# A minibinder on the helical face of a HEPN domain

The surface we are looking at is built mostly from helices, with a short stretch of loop, and it mixes exposed hydrophobic side chains with lysines and arginines. It belongs to a SAV-6107-like HEPN domain-containing protein from Corynebacterium, and our sequence may be just one domain of that protein.

Here is the target: MGQVISATARRTQRQGGQPSKRQRFLTQAALLLADARADAGNGRMDQALEKAYQAGLRTAGACVAASATVSKRRRLPSSAWDRLVLVGAEEKEWAEKFRAYSRTRSRLASGIDREVADQVVFDLMDLAARFLEMAETGTHDFDGLGDQAA

And here is the starting minibinder, 67 residues long: EEKISPEDEEEILLNLISYFRMYSPKGDDSQKGEMVEFAQDLYGVSEKLAKKLYKKAKKRYLEQLAQ

Predicted starting complex, target first:
Amino acid sequence: MGQVISATARRTQRQGGQPSKRQRFLTQAALLLADARADAGNGRMDQALEKAYQAGLRTAGACVAASATVSKRRRLPSSAWDRLVLVGAEEKEWAEKFRAYSRTRSRLASGIDREVADQVVFDLMDLAARFLEMAETGTHDFDGLGDQAA
Amino acid sequence: EEKISPEDEEEILLNLISYFRMYSPKGDDSQKGEMVEFAQDLYGVSEKLAKKLYKKAKKRYLEQLAQ
């Protein structure tokens, strides 16, 4: 039996209906990070950086999509990082960390810069992975104060 | 009549071009619905503006492929 797939059908099959915006963004972020790791392992550092940055953007979109605070606002900024700032104080710190990469990403994507230091790419990939992990676990309310020791 | 800054527009275009590269590398319309929804969901732009940005991104992506 042949595979009955469009990209839309693939994304919706997992839940028997529409996946949430949050889940779609988190799935996209995870795929981007996996691809970024493959690019970096093959020396394609500019591509790895772009995919890691995009994973951060998708993760930010997931946080925004899940935020009751943001859903109450009548107007939202167009920038993904500015939207993330509205979610909360922790999310503001994440936005600030990613925004530090915006110029490097823009210059590589436009061809102004042809290379990027490996350590910059590894640092952004690590940042994106940690942000994704935070966003994935942030759908759980912490059930006890003891779980938050540190 | 909807307005976004040139900087926000460029960010959206870069994201859509990356989407083409990952999921529609020939630059076809197989992912158009998802990409238009993506722009609306991530950036809060209207469907009309999202479709306009999709067309701009597609054109730019296809030009890059031709180089």

Binder helix 1 runs past target L32, E50, Q54 and R105, while helix 2 meets target K21, R24, F25, R58, A80 and R83. Every structure and outcome here comes from computation, and none from experiment. Mutations are always in the binder, and each variant is built on and compared with the baseline, the best design so far.

## Helix 2 and target F25

We begin with Y to L at position 23, E to K at 37, F to E at 38 and L to A at 42. Computed binding goes down sharply. In the baseline, binder E37 forms a salt bridge with target R24, and binder F38 and L42 rest against target F25. The variant has no reliable placement. Reversing a charge while stripping hydrophobic surface could explain that, though we cannot single out one mutation.

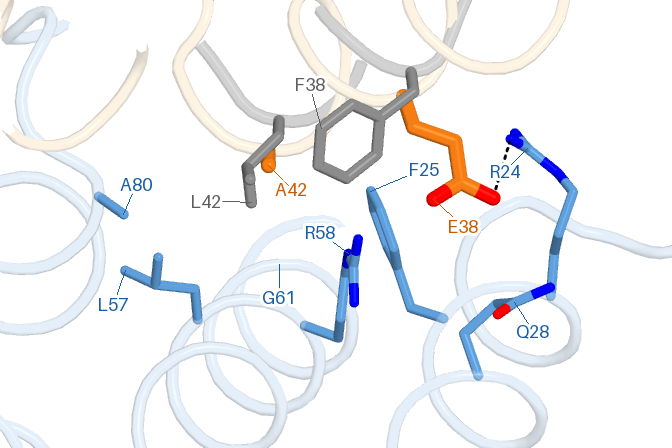
L to A at 42 and F to E at 38 near target F25 and R58, with old side chains gray, new ones orange and target residues blue. Here and below, any dashes link polar atoms that lie close in one sampled model; the description keeps to bonds found in a majority of the models.

Now take L to S at position 42 alone. Predicted binding is reduced. Leucine lies against the ring of target F25, whereas with serine the complex becomes uncertain. A small polar side chain probably leaves that hydrophobic surface poorly covered.

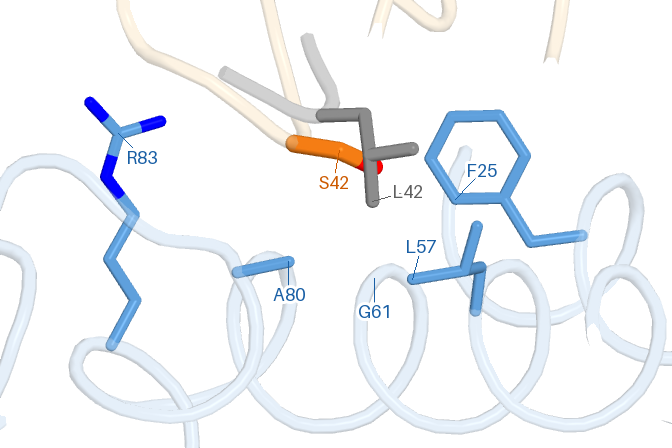
L to S at 42, with target F25, L57 and A80.

With F to Q at position 38, predicted binding is essentially unchanged, and the baseline stays. Phenylalanine leans on target F25 and R58. Glutamine keeps the F25 contact and hydrogen bonds to R58, while binder E34 gains a salt bridge with target R24. These polar interactions may make up for the missing ring.

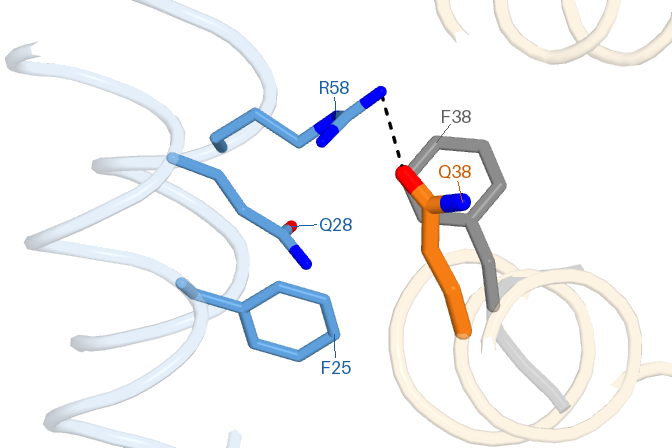
F to Q at 38, with target F25, Q28 and R58.

Next come L to F at position 14, E to Q at 37, F to Y at 38 and L to K at 42. This variant ranks far lower. Binder L14 had touched target R105 and A109, and L42 had touched target F25, but now no dependable arrangement emerges. Putting a charge in place of L42 is one plausible cause among several.

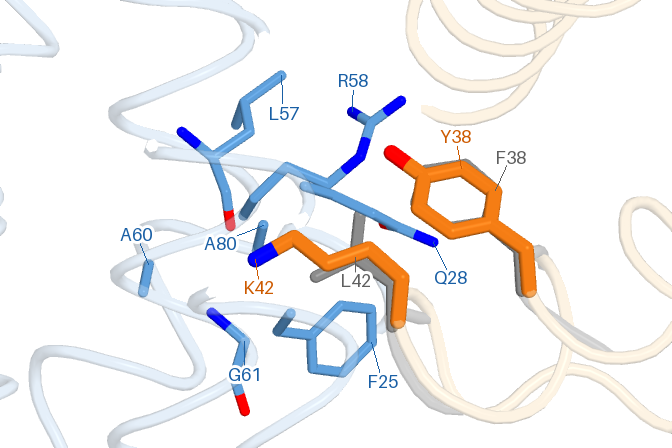
L to K at 42 and F to Y at 38, laid onto the baseline pose near target F25, L57 and R58.

## Helix 1 and the interface rim

What about L to M at position 14? The variant is predicted to bind much better and becomes the baseline. Where leucine met target R105 and A109, methionine settles against target S106. Elsewhere, binder M22 gains contact with target Q54, and binder Y43 with target S79. An unbranched, flexible side chain may let both helices seat more comfortably.

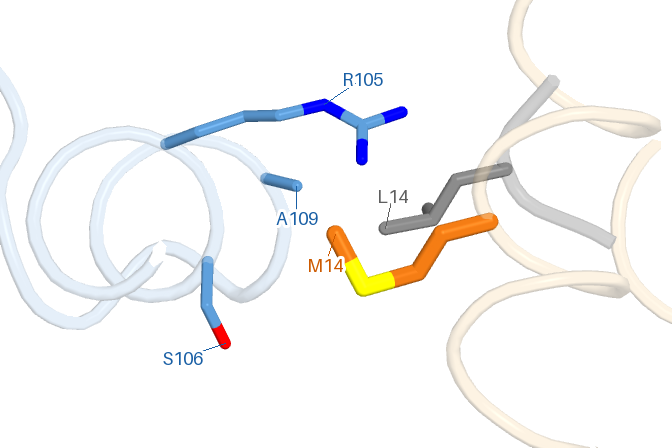
L to M at 14, with target R105, S106 and A109.

We keep M14 and try Y to L at position 23. Computed binding goes down steeply. The tyrosine only grazes target L32 and R58, yet with leucine the binder has no convincing position. Such light contacts do not explain so large a loss.

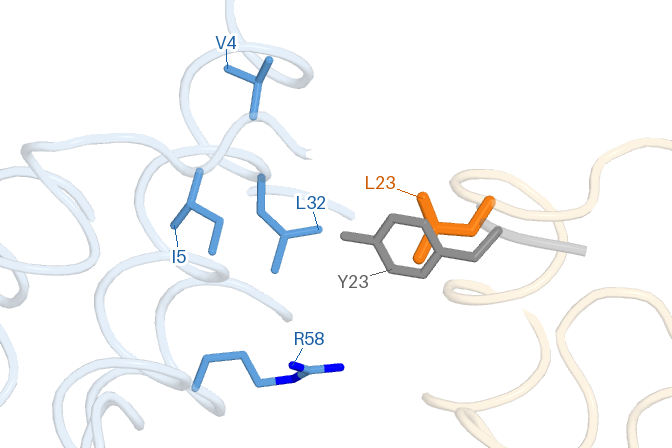
Y to L at 23, with target L32 and R58.

E to L at position 34 also ranks much lower. The glutamate has no stable partner in this baseline, and leucine merely brushes target R24 and Q28. But the binder shifts: its Y23 settles on target L32, while its M14 leaves target S106 and its Y43 leaves target S79. The cost seems to lie in that displacement, away from the mutation itself.

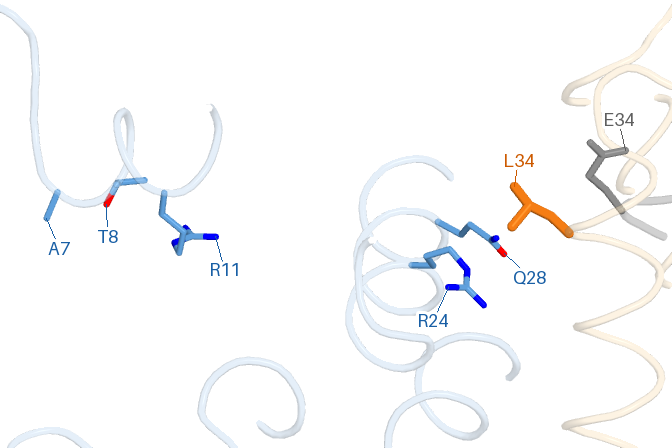
E to L at 34, with target R24 and Q28.

## Around target L57, Q54 and K21

Back at position 42, we change L to F, and the variant is predicted to bind worse. In this baseline, leucine sits against target L57 and A80; phenylalanine contacts F25 and L57, and the binder moves. Hydrogen bonds appear from binder D8 to target S78 and from binder Y23 to target D35, but binder Y43 loses target S79 and A80. Taken with the serine result, this suggests that the site selects for size and shape as well as hydrophobicity.

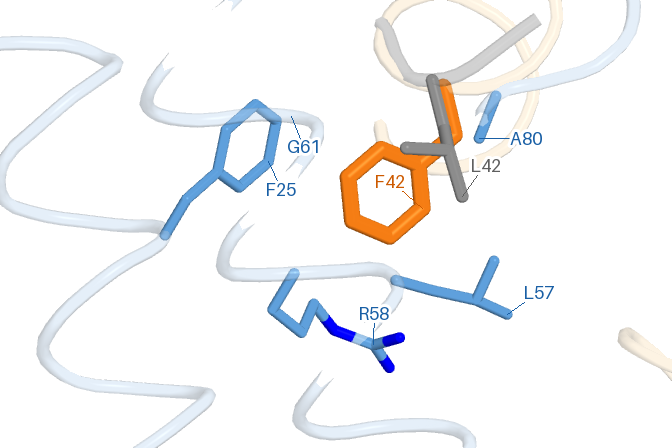
L to F at 42, with target F25, L57 and A80.

Consider M to W at position 14, M to E at 22, P to A at 25 and F to K at 38. Predicted binding is greatly reduced. Binder M14 had rested on target S106, M22 on target L32, K51 and Q54, and F38 on target R58; loop residue P25 had no consistent partner. The variant's placement is unresolved. Extra bulk at 14 or a positive charge beside target R58 could each contribute.

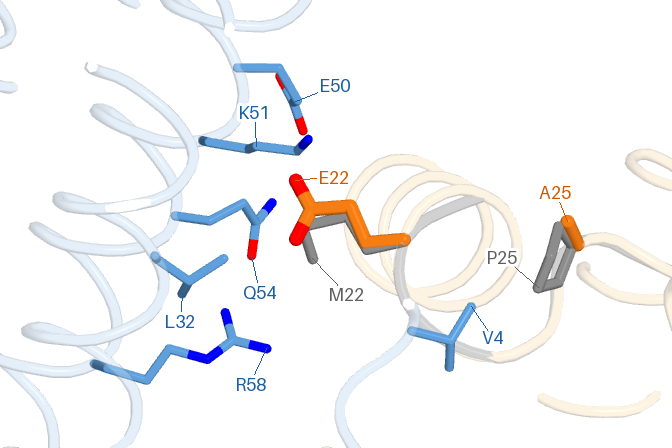
M to E at 22 and P to A at 25, laid onto the baseline pose near target L32, K51 and Q54.

A single mutation, M to T at position 22, makes computed binding go down a long way. Methionine spans target L32, K51 and Q54, while threonine only skims target D35, and binder Y43 loses target S79. Threonine is probably too short to fill this space, and its branching is less suited to a helix.

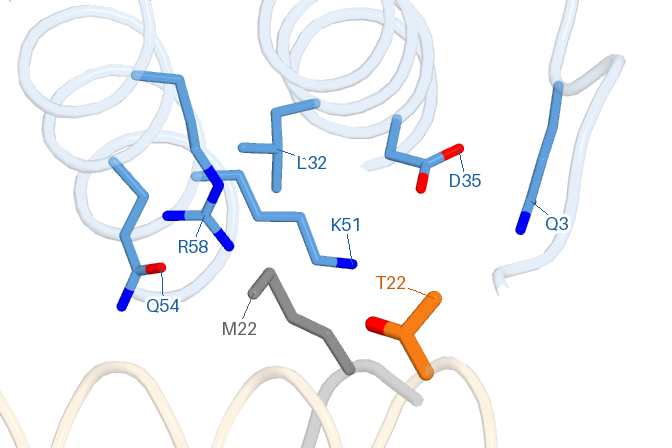
M to T at 22, with target L32, D35, K51 and Q54.

D to N at position 41 ranks lower. Both side chains lie against target K21 and F25, but aspartate's salt bridge with K21 becomes a neutral hydrogen bond. Since the shape hardly changes, we can infer that the negative charge matters beside this basic patch.

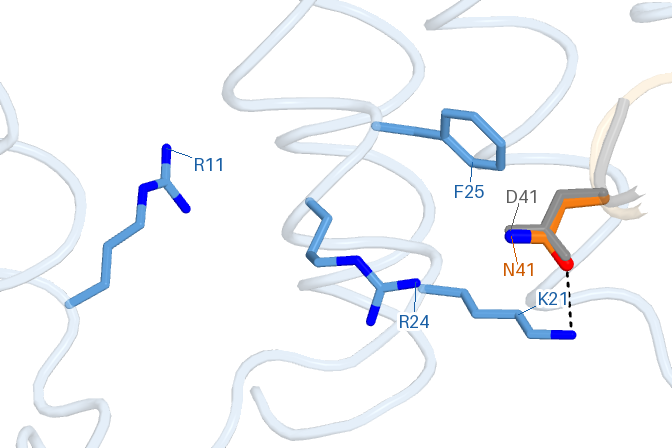
D to N at 41, with target K21, R24 and F25.

## Along target S78 to R83 and the polar face of helix 1

Here we combine D to N at position 8, E to A at 11, N to G at 15 and G to P at 44. The result is predicted to bind far worse, with no trustworthy complex. Binder D8 had met target S78, while E11 and G44 made only glancing contacts. Glycine removes the hydrogen bonds from binder N15 to target Q54 and R105, and proline restricts the backbone after helix 2. Either could be costly.

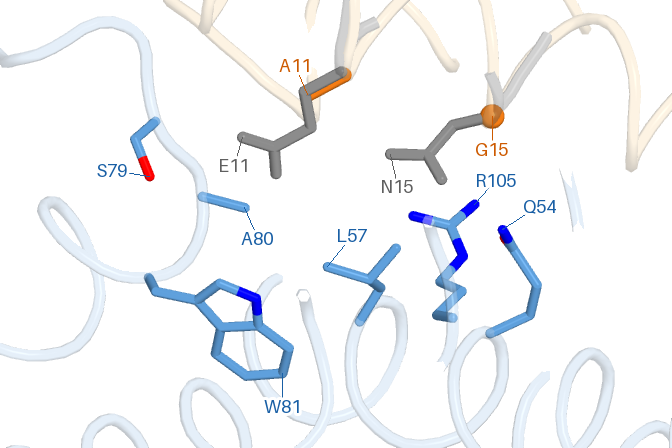
N to G at 15 and E to A at 11, laid onto the baseline pose near target Q54, A80 and R105.

For Y to R at position 43, predicted binding is strongly reduced. Tyrosine lies along target S79 and A80, with a backbone hydrogen bond to target R83. Arginine leaves the binder without a clear position, perhaps because it trades a flat ring for a flexible positive chain near another arginine.

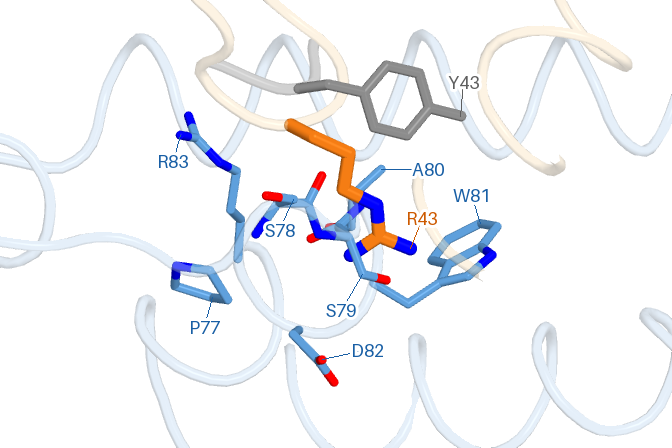
Y to R at 43, laid onto the baseline pose near target S79, A80 and R83.

Now we make E to D at position 11, N to K at 15, Y to P at 23 and Y to F at 43. The variant ranks far lower. Its placement is too uncertain to show what becomes of the contacts of binder N15 and Y43. Lysine would bring a like charge toward target R105, and proline could distort helix 1, but their effects cannot be separated.

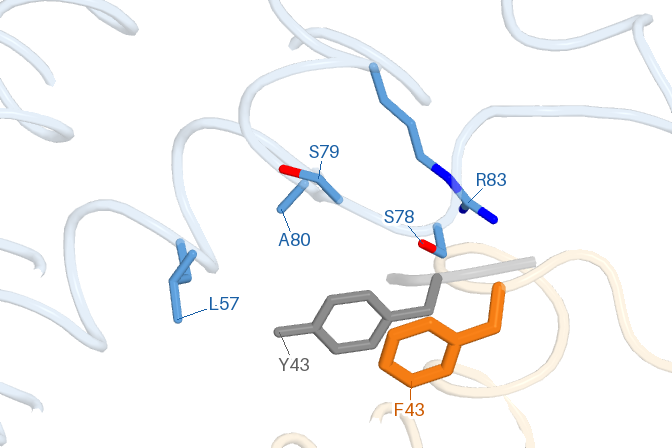
Y to F at 43, with target S79, A80 and R83.

With N to R at position 15, S to G at 18, E to M at 34 and E to R at 37, computed binding goes down heavily. Again there is no reliable complex. Glycine cannot make the hydrogen bond from binder S18 to target E50, and the new arginines replace residues near target R105 and R24. Lost polar contacts and repulsion may both play a part.

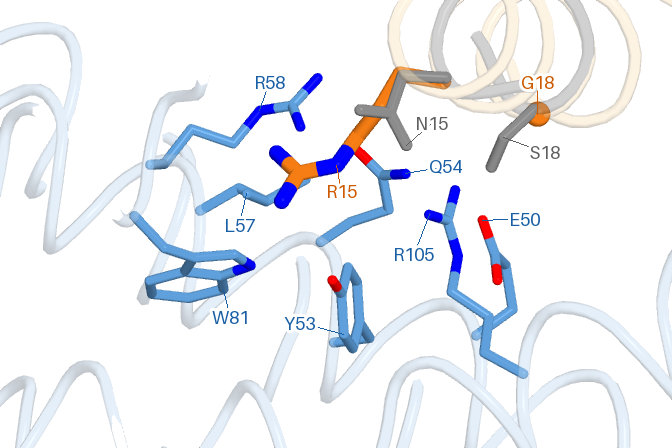
N to R at 15 and S to G at 18, laid onto the baseline pose near target E50, Q54 and R105.

Next we make I to V at position 4, D to E at 8, E to Q at 37 and Q to M at 40. Predicted binding is improved, and all four pass into the new baseline. Binder E8 keeps the contact with target S78. Faint contacts from position 4 to target S78 and from 37 to target R24 disappear, and position 40 has no steady partner before or after. Binder E11, itself unchanged, gains a hydrogen bond to the backbone of target A80. That may help, but no individual mutation can take the credit.

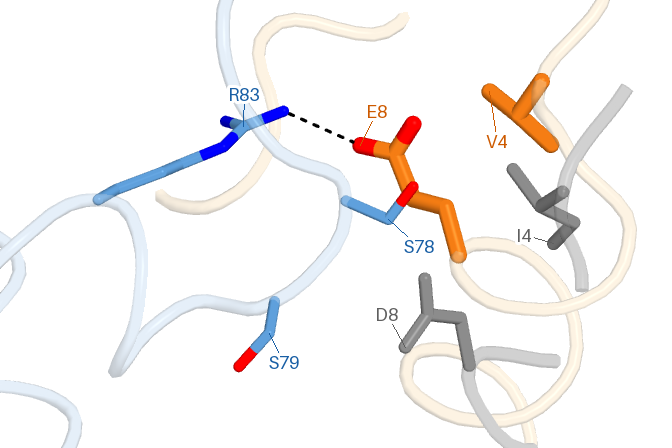
D to E at 8 and I to V at 4, with target S78, S79 and R83.

## Where the two helices meet target L57 and A80

On this baseline we try E to Y at position 11, N to L at 15, F to Y at 38 and L to Q at 42. The variant is predicted to bind much worse, and its position is poorly defined. Binder E11 had hydrogen bonded to target A80, and N15 to target Q54 and R105. Leucine cannot make such bonds, and glutamine puts a polar group by target F25, so several causes are possible.

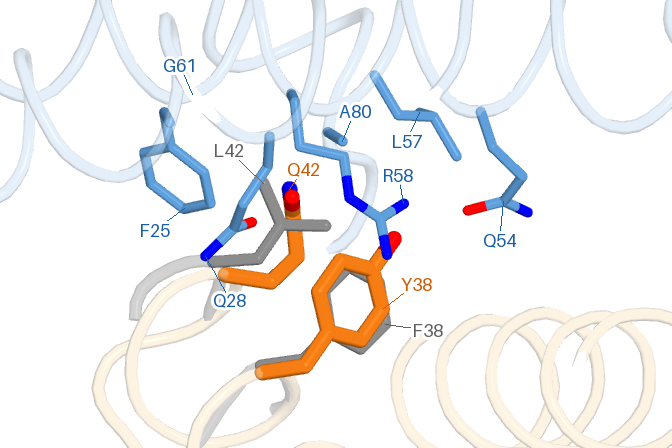
L to Q at 42 and F to Y at 38, laid onto the baseline pose near target F25, L57 and R58.

L to D at position 42 reduces predicted binding severely. Leucine's contact with target F25 gives way to an uncertain complex. A short, charged side chain is presumably costly to bury here, consistent with the preference for leucine in the other variants at this position.

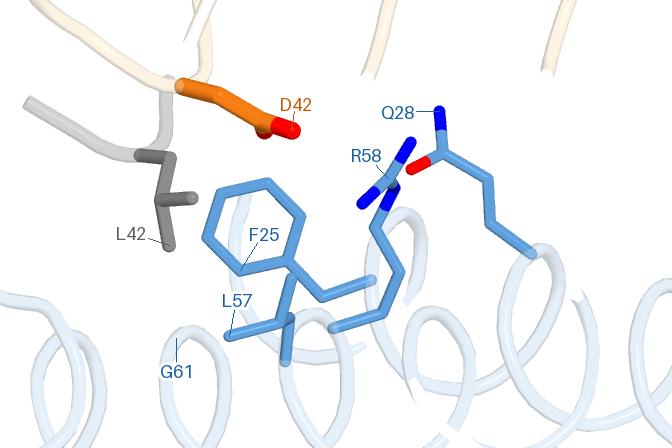
L to D at 42, with target F25, L57 and R58.

Y to F at position 43, on its own, ranks much lower. Tyrosine contacts target A80 and makes a backbone hydrogen bond with target R83, whereas phenylalanine only brushes R83. Binder M22 also loses target Q54. The hydroxyl seems to help hold the binder in place, although the contacts do not reveal how.

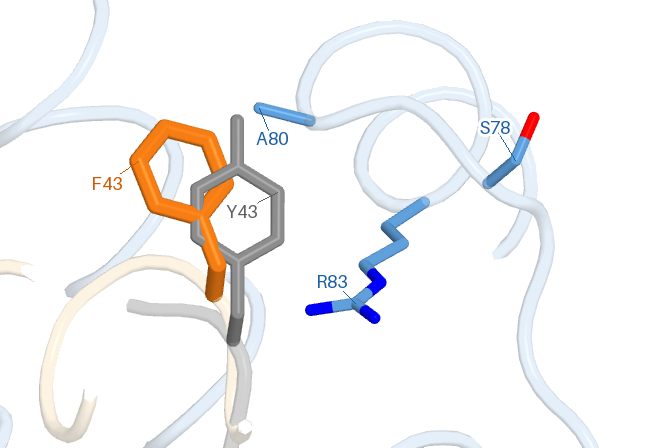
Y to F at 43, with target S78, A80 and R83.

## The interface as a whole

The best design carries V4, E8, M14, Q37 and M40. It is predicted to bind far better than the start, and its interface is modelled with confidence.

Its sequence is: EEKVSPEEEEEILMNLISYFRMYSPKGDDSQKGEMVQFAMDLYGVSEKLAKKLYKKAKKRYLEQLAQ

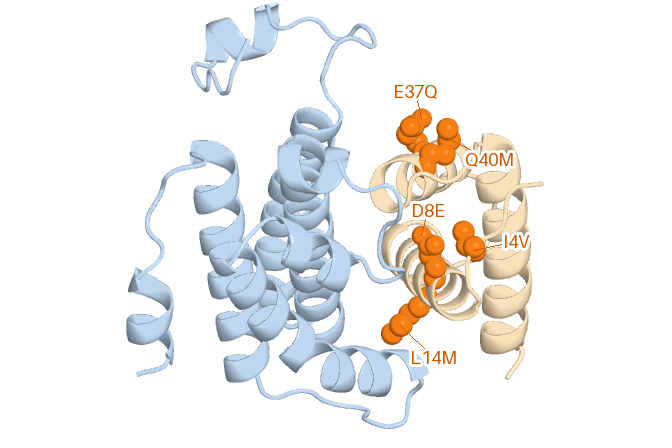
The final complex, with the target pale blue, the binder pale orange and side chains that differ from the start as orange spheres.

So what does this target want? On helix 1, the predictions favor flexible methionines at position 14, against target R105 and S106, and at 22, across target L32, K51 and Q54. Binder E11, N15 and S18 supply hydrogen bonds to target A80, Q54, R105 and E50, though none of the three is tested alone.

On helix 2, they favor a negative charge at 41 near target K21 and R24, leucine at 42 against target F25, and tyrosine at 43 beside target A80 and R83. Position 38 accepts either phenylalanine or glutamine next to target R58.

They argue against polar, charged or bulkier residues at 42, threonine at 22, and arginine or even phenylalanine at 43. They also disfavor leucine in place of binder Y23 or E34, so a residue with little direct contact is not necessarily free to change.